Biochemist: The target is a DUF1905 domain-containing protein: MTTTSQPVDAAFSCVIAKDGAFPTYLELPGSAEVLGTRRAVRVAGTLDGHPFAATLMPSGRGPHWLPLKKALCAQIGKSEAGAPVQVHLAERAG

The starting minibinder is: GEEEEELYSEEEKAILRDVREWLDEGMQYAMREIKKRFAAAGGESEDALATYRERIREVKRKYSDMRREVYRDLREEREEREKAAQ

Co-folded model of the target and the binder:
Amino acid sequence: MTTTSQPVDAAFSCVIAKDGAFPTYLELPGSAEVLGTRRAVRVAGTLDGHPFAATLMPSGRGPHWLPLKKALCAQIGKSEAGAPVQVHLAERAG
Amino acid sequence: GEEEEELYSEEEKAILRDVREWLDEGMQYAMREIKKRFAAAGGESEDALATYRERIREVKRKYSDMRREVYRDLREEREEREKAAQ
């Protein structure tokens, strides 16, 4: 999020998901409509108030998945499937 | 690689790097978890081995599908930009 970005003001109430095939992630319901794309996109904002930046991954069905890397899990103090996480997206690339 | 350096913008390269990183980390995690379950189930029966192999195949397919989708999407975005510039 350095040279070109757009402001976004979108909030999502998510729970941590683990698919047996994918590591921990958050599914963002309605994100394709909010962001205007189903494709991978770089975003920045907060997870439970903690700043983050990441690439949102396409789910193949519309909602994006936000990968929860180990460092992000440590920052928010949560890593278990089902744990609630509040996501706010403040900006996106593009 | 070298083809990515020539074809993709810095932002697109960052997306691809993040995708690869997540998929690589996820694959390693998934393989460890499947291996643990196989060992915990005894790891000797033909049924357990078949289940283990099928789960491995499923994980590889899901990861391959996501990688393919991201590359396809970047290609389509380039084509859309090129068409709009004509």

Every structure and binding outcome here is a computed prediction, with no measurement behind it.

Does the binder substitution D18Q help or hurt?

Structural biologist: It hurts predicted binding badly. D18, on the binder's second helix, forms a salt bridge with target R42 and a hydrogen bond with target T55. Glutamine removes the negative charge, a plausible cause, but the variant has no reliably placed complex to inspect. The starting design remains our reference, the best so far.

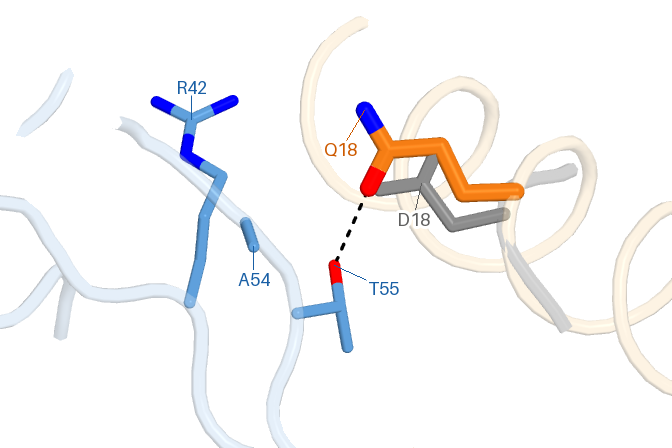
Binder D18Q is shown with the old side chain in gray, the new one in orange, and target R42, A54 and T55 in blue. Each close-up shows one of several predicted models, with close polar atoms joined by dashes; some don't hold up in repeat predictions, and the text doesn't count them.

Biochemist: Rate V59I: helps, hurts, or neutral?

Structural biologist: Helps, by prediction. At this third-helix position, both side chains rest against target A21, and binder L23 now reaches target F22. Isoleucine's extra carbon may fill the space more snugly. This becomes the reference.

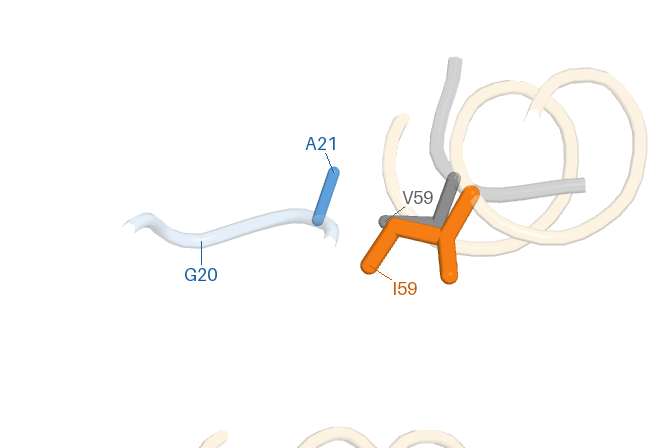
Binder V59I is shown with target G20 and A21.

Biochemist: Any binding penalty from K62F?

Structural biologist: Yes, a predicted penalty. Lysine and phenylalanine both touch target F22 from the third helix, but nearby contacts shift. Binder Y29 gains target F22 and P23, while binder W22, L23 and R55 lose target P23, F22 and G20, respectively. The rigid ring may disturb its neighbors, so K62 stays.

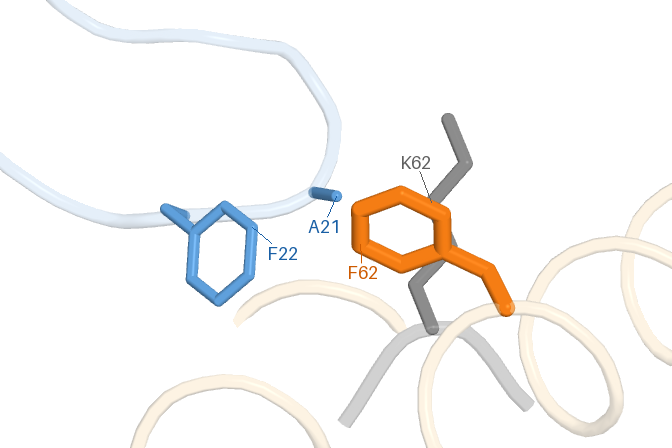
Binder K62F appears with target A21 and F22.

Biochemist: Good or bad for binding: K13R/I15M/R55N?

Structural biologist: Very bad, as modelled. On the second helix, position 13 has no lasting target contact either way, while M15 adds target A40 and V41 to isoleucine's partners, R42 and T55. On the third, N55 loses arginine's hydrogen bond to the target G20 backbone. Binder L23 and M66 also lose some packing. I can't single out a culprit, and none is kept.

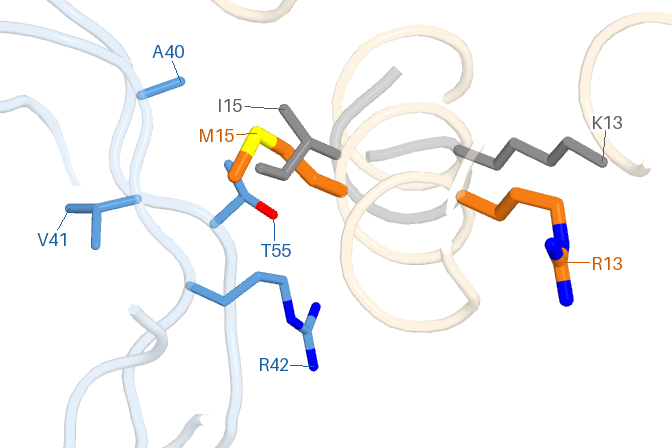
Binder I15M/K13R is shown with target A40, V41, R42 and T55.

Biochemist: If I drop W22F/E69Q/E77R from the panel, would I miss a better binder?

Structural biologist: No, drop it; predicted binding declines. Binder W22, on the second helix, lies against target F22, P23, Y25, M57, W65 and P67. Phenylalanine keeps most of that patch but loses target Y25 and a hydrogen bond to the target T24 backbone. On the third helix, Q69 lets go of target P58, and R77 replaces a salt bridge to target R39 with a like charge that only grazes it. Any of these could contribute.

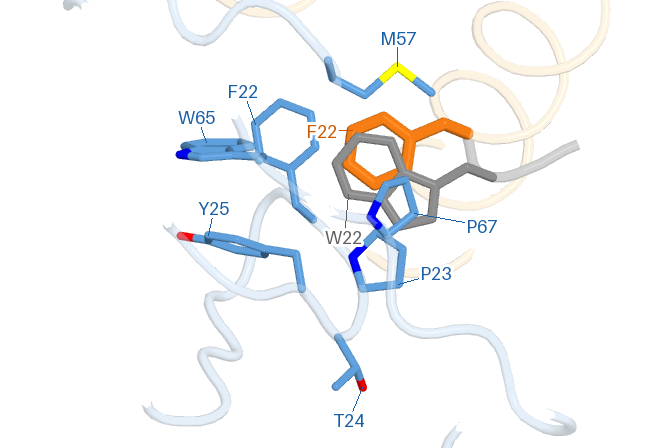
Binder W22F appears among target F22, P23, T24, Y25, M57, W65 and P67.

Biochemist: Does E11Q/Y29D/Y63W help or hurt?

Structural biologist: It's predicted to hurt. On the second helix, Q11 keeps target A93 but loses R42, and D29 swaps a glancing contact with target K18 for a salt bridge to K70. On the third, W63 retains the hydrogen bond to the target A21 backbone and the contact with F22, but no longer packs against A21. The new salt bridge apparently can't offset the losses, and the reference stands.

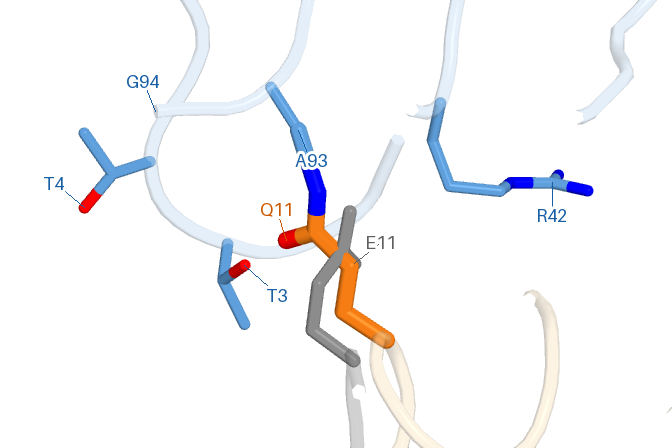
Binder E11Q is shown with target T3, T4, R42, A93 and G94.

Biochemist: How would you rate E21P: helps, hurts, or neutral?

Structural biologist: Hurts, in the prediction. Binder E21 forms a salt bridge with target K69, whereas proline has no stable partner. The bridge from binder D18 to target R42 also disappears. Proline lacks the backbone NH that a helix uses for hydrogen bonding, so it may distort the second helix as well. E21 stays.

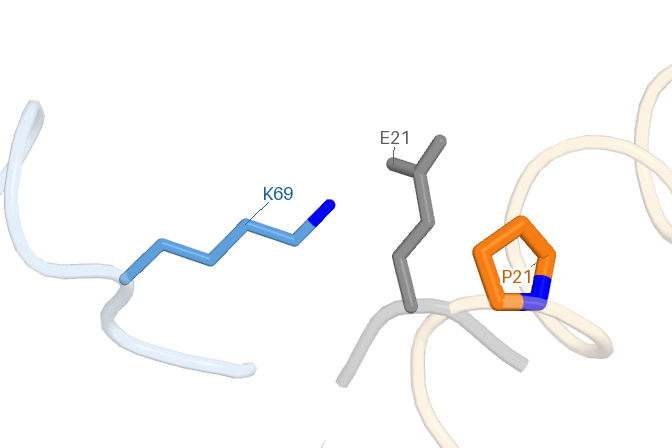
Binder E21P appears with target K69.

Biochemist: Any binding penalty from G26S/R55N/E69M?

Structural biologist: None; it's a predicted bonus. On the second helix, G26 only brushes target P23, whereas serine sits against target F22. M69 keeps glutamate's contact with target P58 and adds G60. Binder Y29 also gains target F22 and a hydrogen bond to the D19 backbone. N55 again gives up the bond to target G20, so that bond looks dispensable. All three enter the reference, with individual credit unresolved.

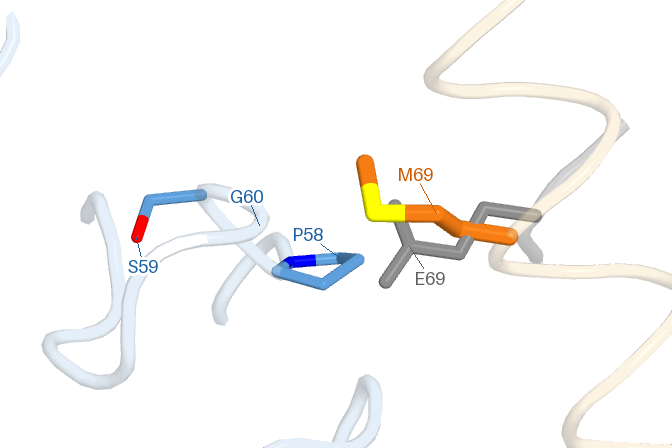
Binder E69M is shown with target P58, S59 and G60.

Biochemist: Is Y63R/V70L/D73H good or bad for binding?

Structural biologist: Bad, with a large predicted decline. All three lie on the third helix. R63 loses tyrosine's packing against target A21 and F22, along with its backbone hydrogen bond. L70 leaves target P58 and scarcely reaches A40. H73 still meets target R39, but without aspartate's complementary charge. Lost packing on two target loops may explain much of this, and the reference is unchanged.

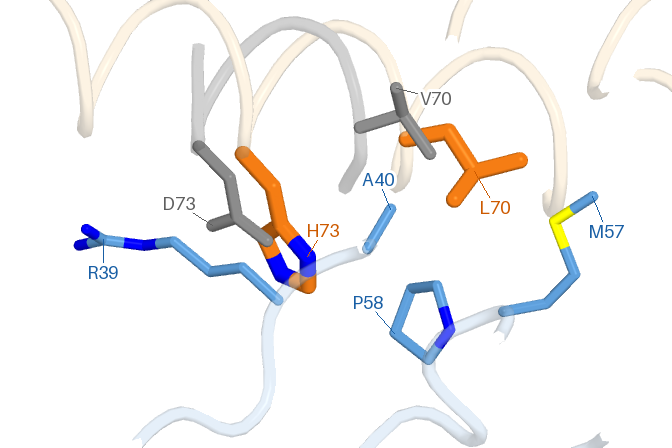
Binder D73H/V70L appears with target R39, A40, M57 and P58.

Biochemist: Would leaving out E25D/I59V/E80D mean missing a better binder?

Structural biologist: No, it's expected to bind about the same. The shorter D25, on the second helix, loses a salt bridge to target K69. On the third, D80 loses a marginal contact with target R39, and V59 still touches target A21. Isoleucine's earlier advantage may depend on context or be masked here; the contacts don't settle it. The reference keeps E25, I59 and E80.

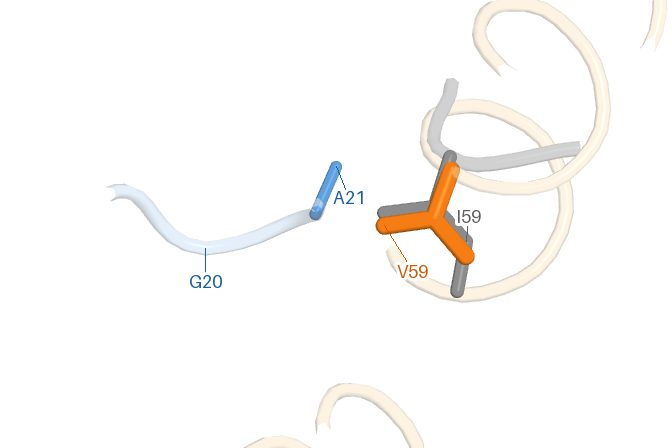
Binder I59V is shown with target G20 and A21.

Biochemist: Does M66A help or hurt?

Structural biologist: It hurts computed binding. From the third helix, methionine reaches target F22, M57 and W65, while alanine holds none of them. With no other substitution in this round, the likely cause is an unfilled hydrophobic patch. Alanine isn't adopted.

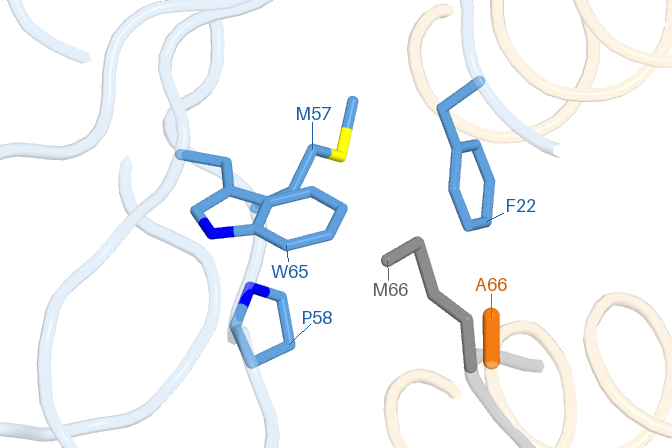
Binder M66A appears with target F22, M57, P58 and W65.

Biochemist: Rate E33R: helpful, harmful, or neutral?

Structural biologist: Neutral, as predicted. This second-helix glutamate has no persistent target partner, and arginine only skims target D19 and G20. The position seems too peripheral for a charge reversal to matter, so E33 stays.

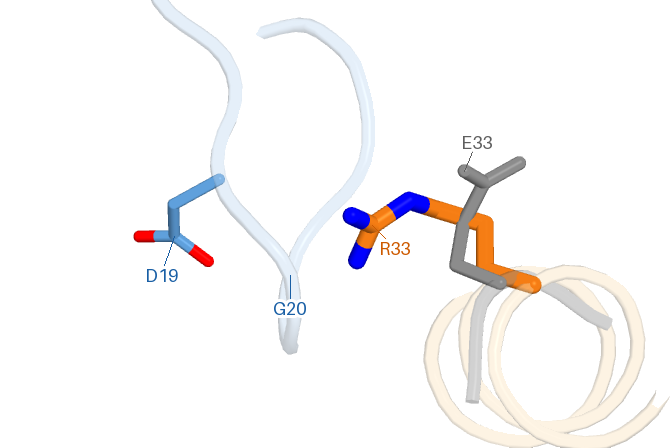
Binder E33R is shown with target D19 and G20.

Biochemist: Is there any binding penalty from A30I/V70N/E80D?

Structural biologist: Yes, a heavy one in the prediction. I30, on the second helix, still meets target A21, and N70 still meets target P58, while D80 loses its faint touch on target R39. Elsewhere, binder Y29 loses target D19 and F22, and binder I15 loses target T55. Isoleucine may crowd the loop, and polar asparagine may suit a proline ring poorly, but neither is isolated. We keep the reference.

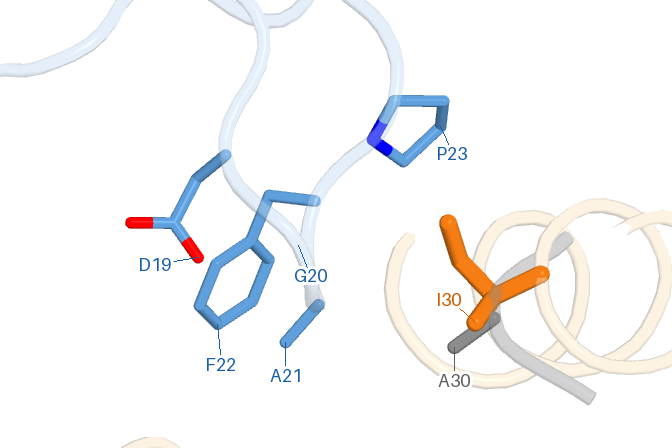
Binder A30I appears with target D19, G20, A21, F22 and P23.

Biochemist: Good or bad for binding: M69V?

Structural biologist: Neither, by prediction. Valine keeps target P58 but loses G60, suggesting that methionine's longer reach adds little by itself. The reference doesn't change.

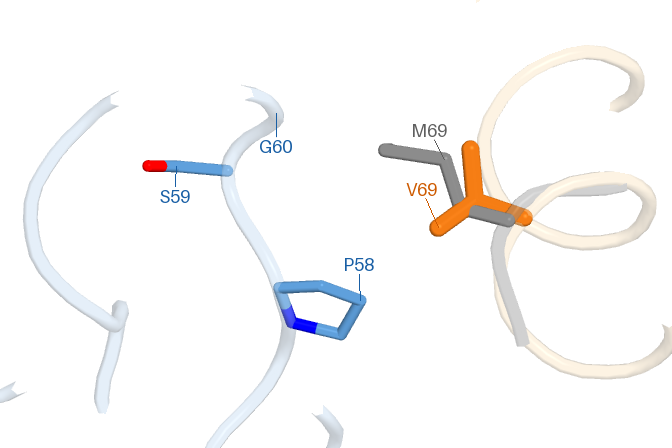
Binder M69V is shown with target P58, S59 and G60.

Biochemist: Suppose I leave I15L/Y29F/Y63R off the panel. Do I miss a better binder?

Structural biologist: No, leave it off; modelled binding declines. L15 keeps target A40 but loses R42 and T55. F29 loses target A21 and the hydrogen bond to D19, and R63 again fails to hold target A21 and F22. Both sets containing Y63R fare worse, which casts suspicion on it without isolating it.

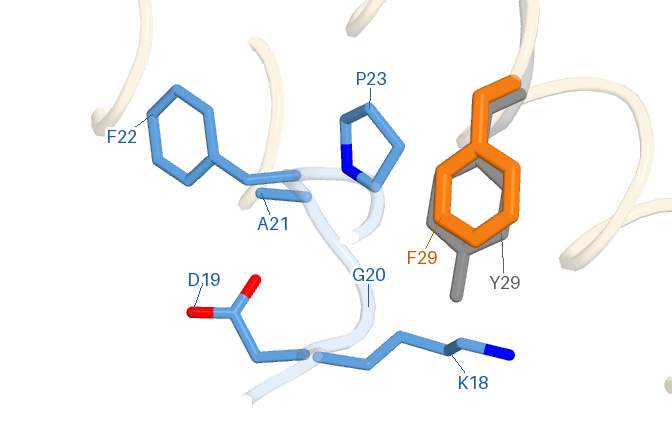
Binder Y29F appears with the target loop from K18 to P23.

Biochemist: Does Y29F alone help or hurt?

Structural biologist: Neither, in the prediction. The ring still lies against target K18, F22 and P23, though the A21 contact and D19 hydrogen bond go. The hydroxyl therefore seems optional, pointing to I15L, Y63R or the combination for the previous round's decline. Y29 stays.

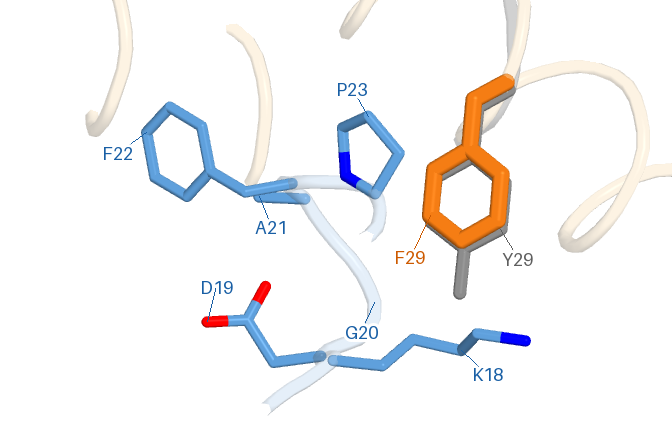
Binder Y29F is shown with target K18, D19, G20, A21, F22 and P23.

Biochemist: Any binding penalty from M66L/M69F/E77W?

Structural biologist: None; the prediction is a bonus. Along the third helix, L66 keeps target F22 and trades M57 and W65 for P58. F69 spans target P58 and G60 as methionine does, and adds S59. W77 gives up the salt bridge to target R39 but still lies against it and reaches G94. Target R42 switches its salt bridge from binder D18 to E11, and binder E76 loses its bridge to target R39. Broad rings may cover these loops better, though the gain belongs to the set. All three are carried forward.

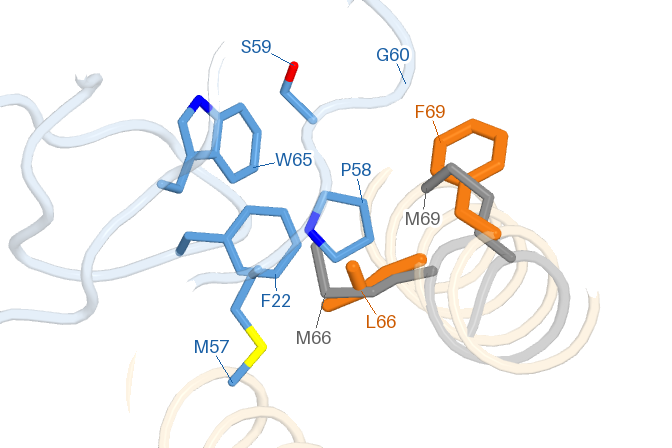
Binder M66L/M69F appears with target F22, M57, P58, S59, G60 and W65.

Biochemist: Which design comes out best overall?

Structural biologist: That one, with a confidently modelled interface and far better predicted binding than the start. It carries G26S/R55N/V59I/M66L/E69F/E77W, and its sequence is: GEEEEELYSEEEKAILRDVREWLDESMQYAMREIKKRFAAAGGESEDALATYRENIREIKRKYSDLRRFVYRDLREWREEREKAAQ

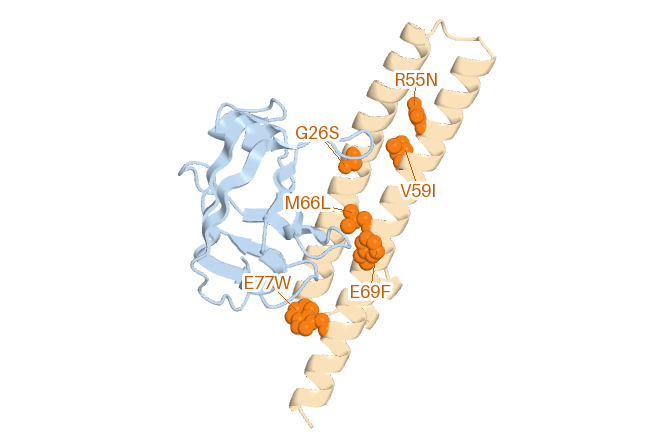
The whole final complex shows the target in pale blue and the binder in pale orange, with side chains that differ from the start as orange spheres.

Biochemist: So what does this target want from a binder?

Structural biologist: The predictions favor two helices that cover target A21, F22, M57 and P58 with largely nonpolar side chains. On the binder, that means W22 and Y63 at the center, methionine or leucine at 66, and V70 against the proline. Around them, they favor small residues at 26 and 30, an aromatic ring at 29 and, less firmly, isoleucine at 59. Aromatics at 69 and 77 do well together with L66. At the edge, binder acids at 11, 18 and 21 complement target R42, T55 and K69, with D18 looking especially sensitive.

The clearest things to avoid, each predicted to weaken binding alone, are binder D18Q, E21P, K62F and M66A. Arginine at 63, extra bulk at 30 and replacements for I15 or V70 also look unfavorable, though that evidence comes only from combined substitutions.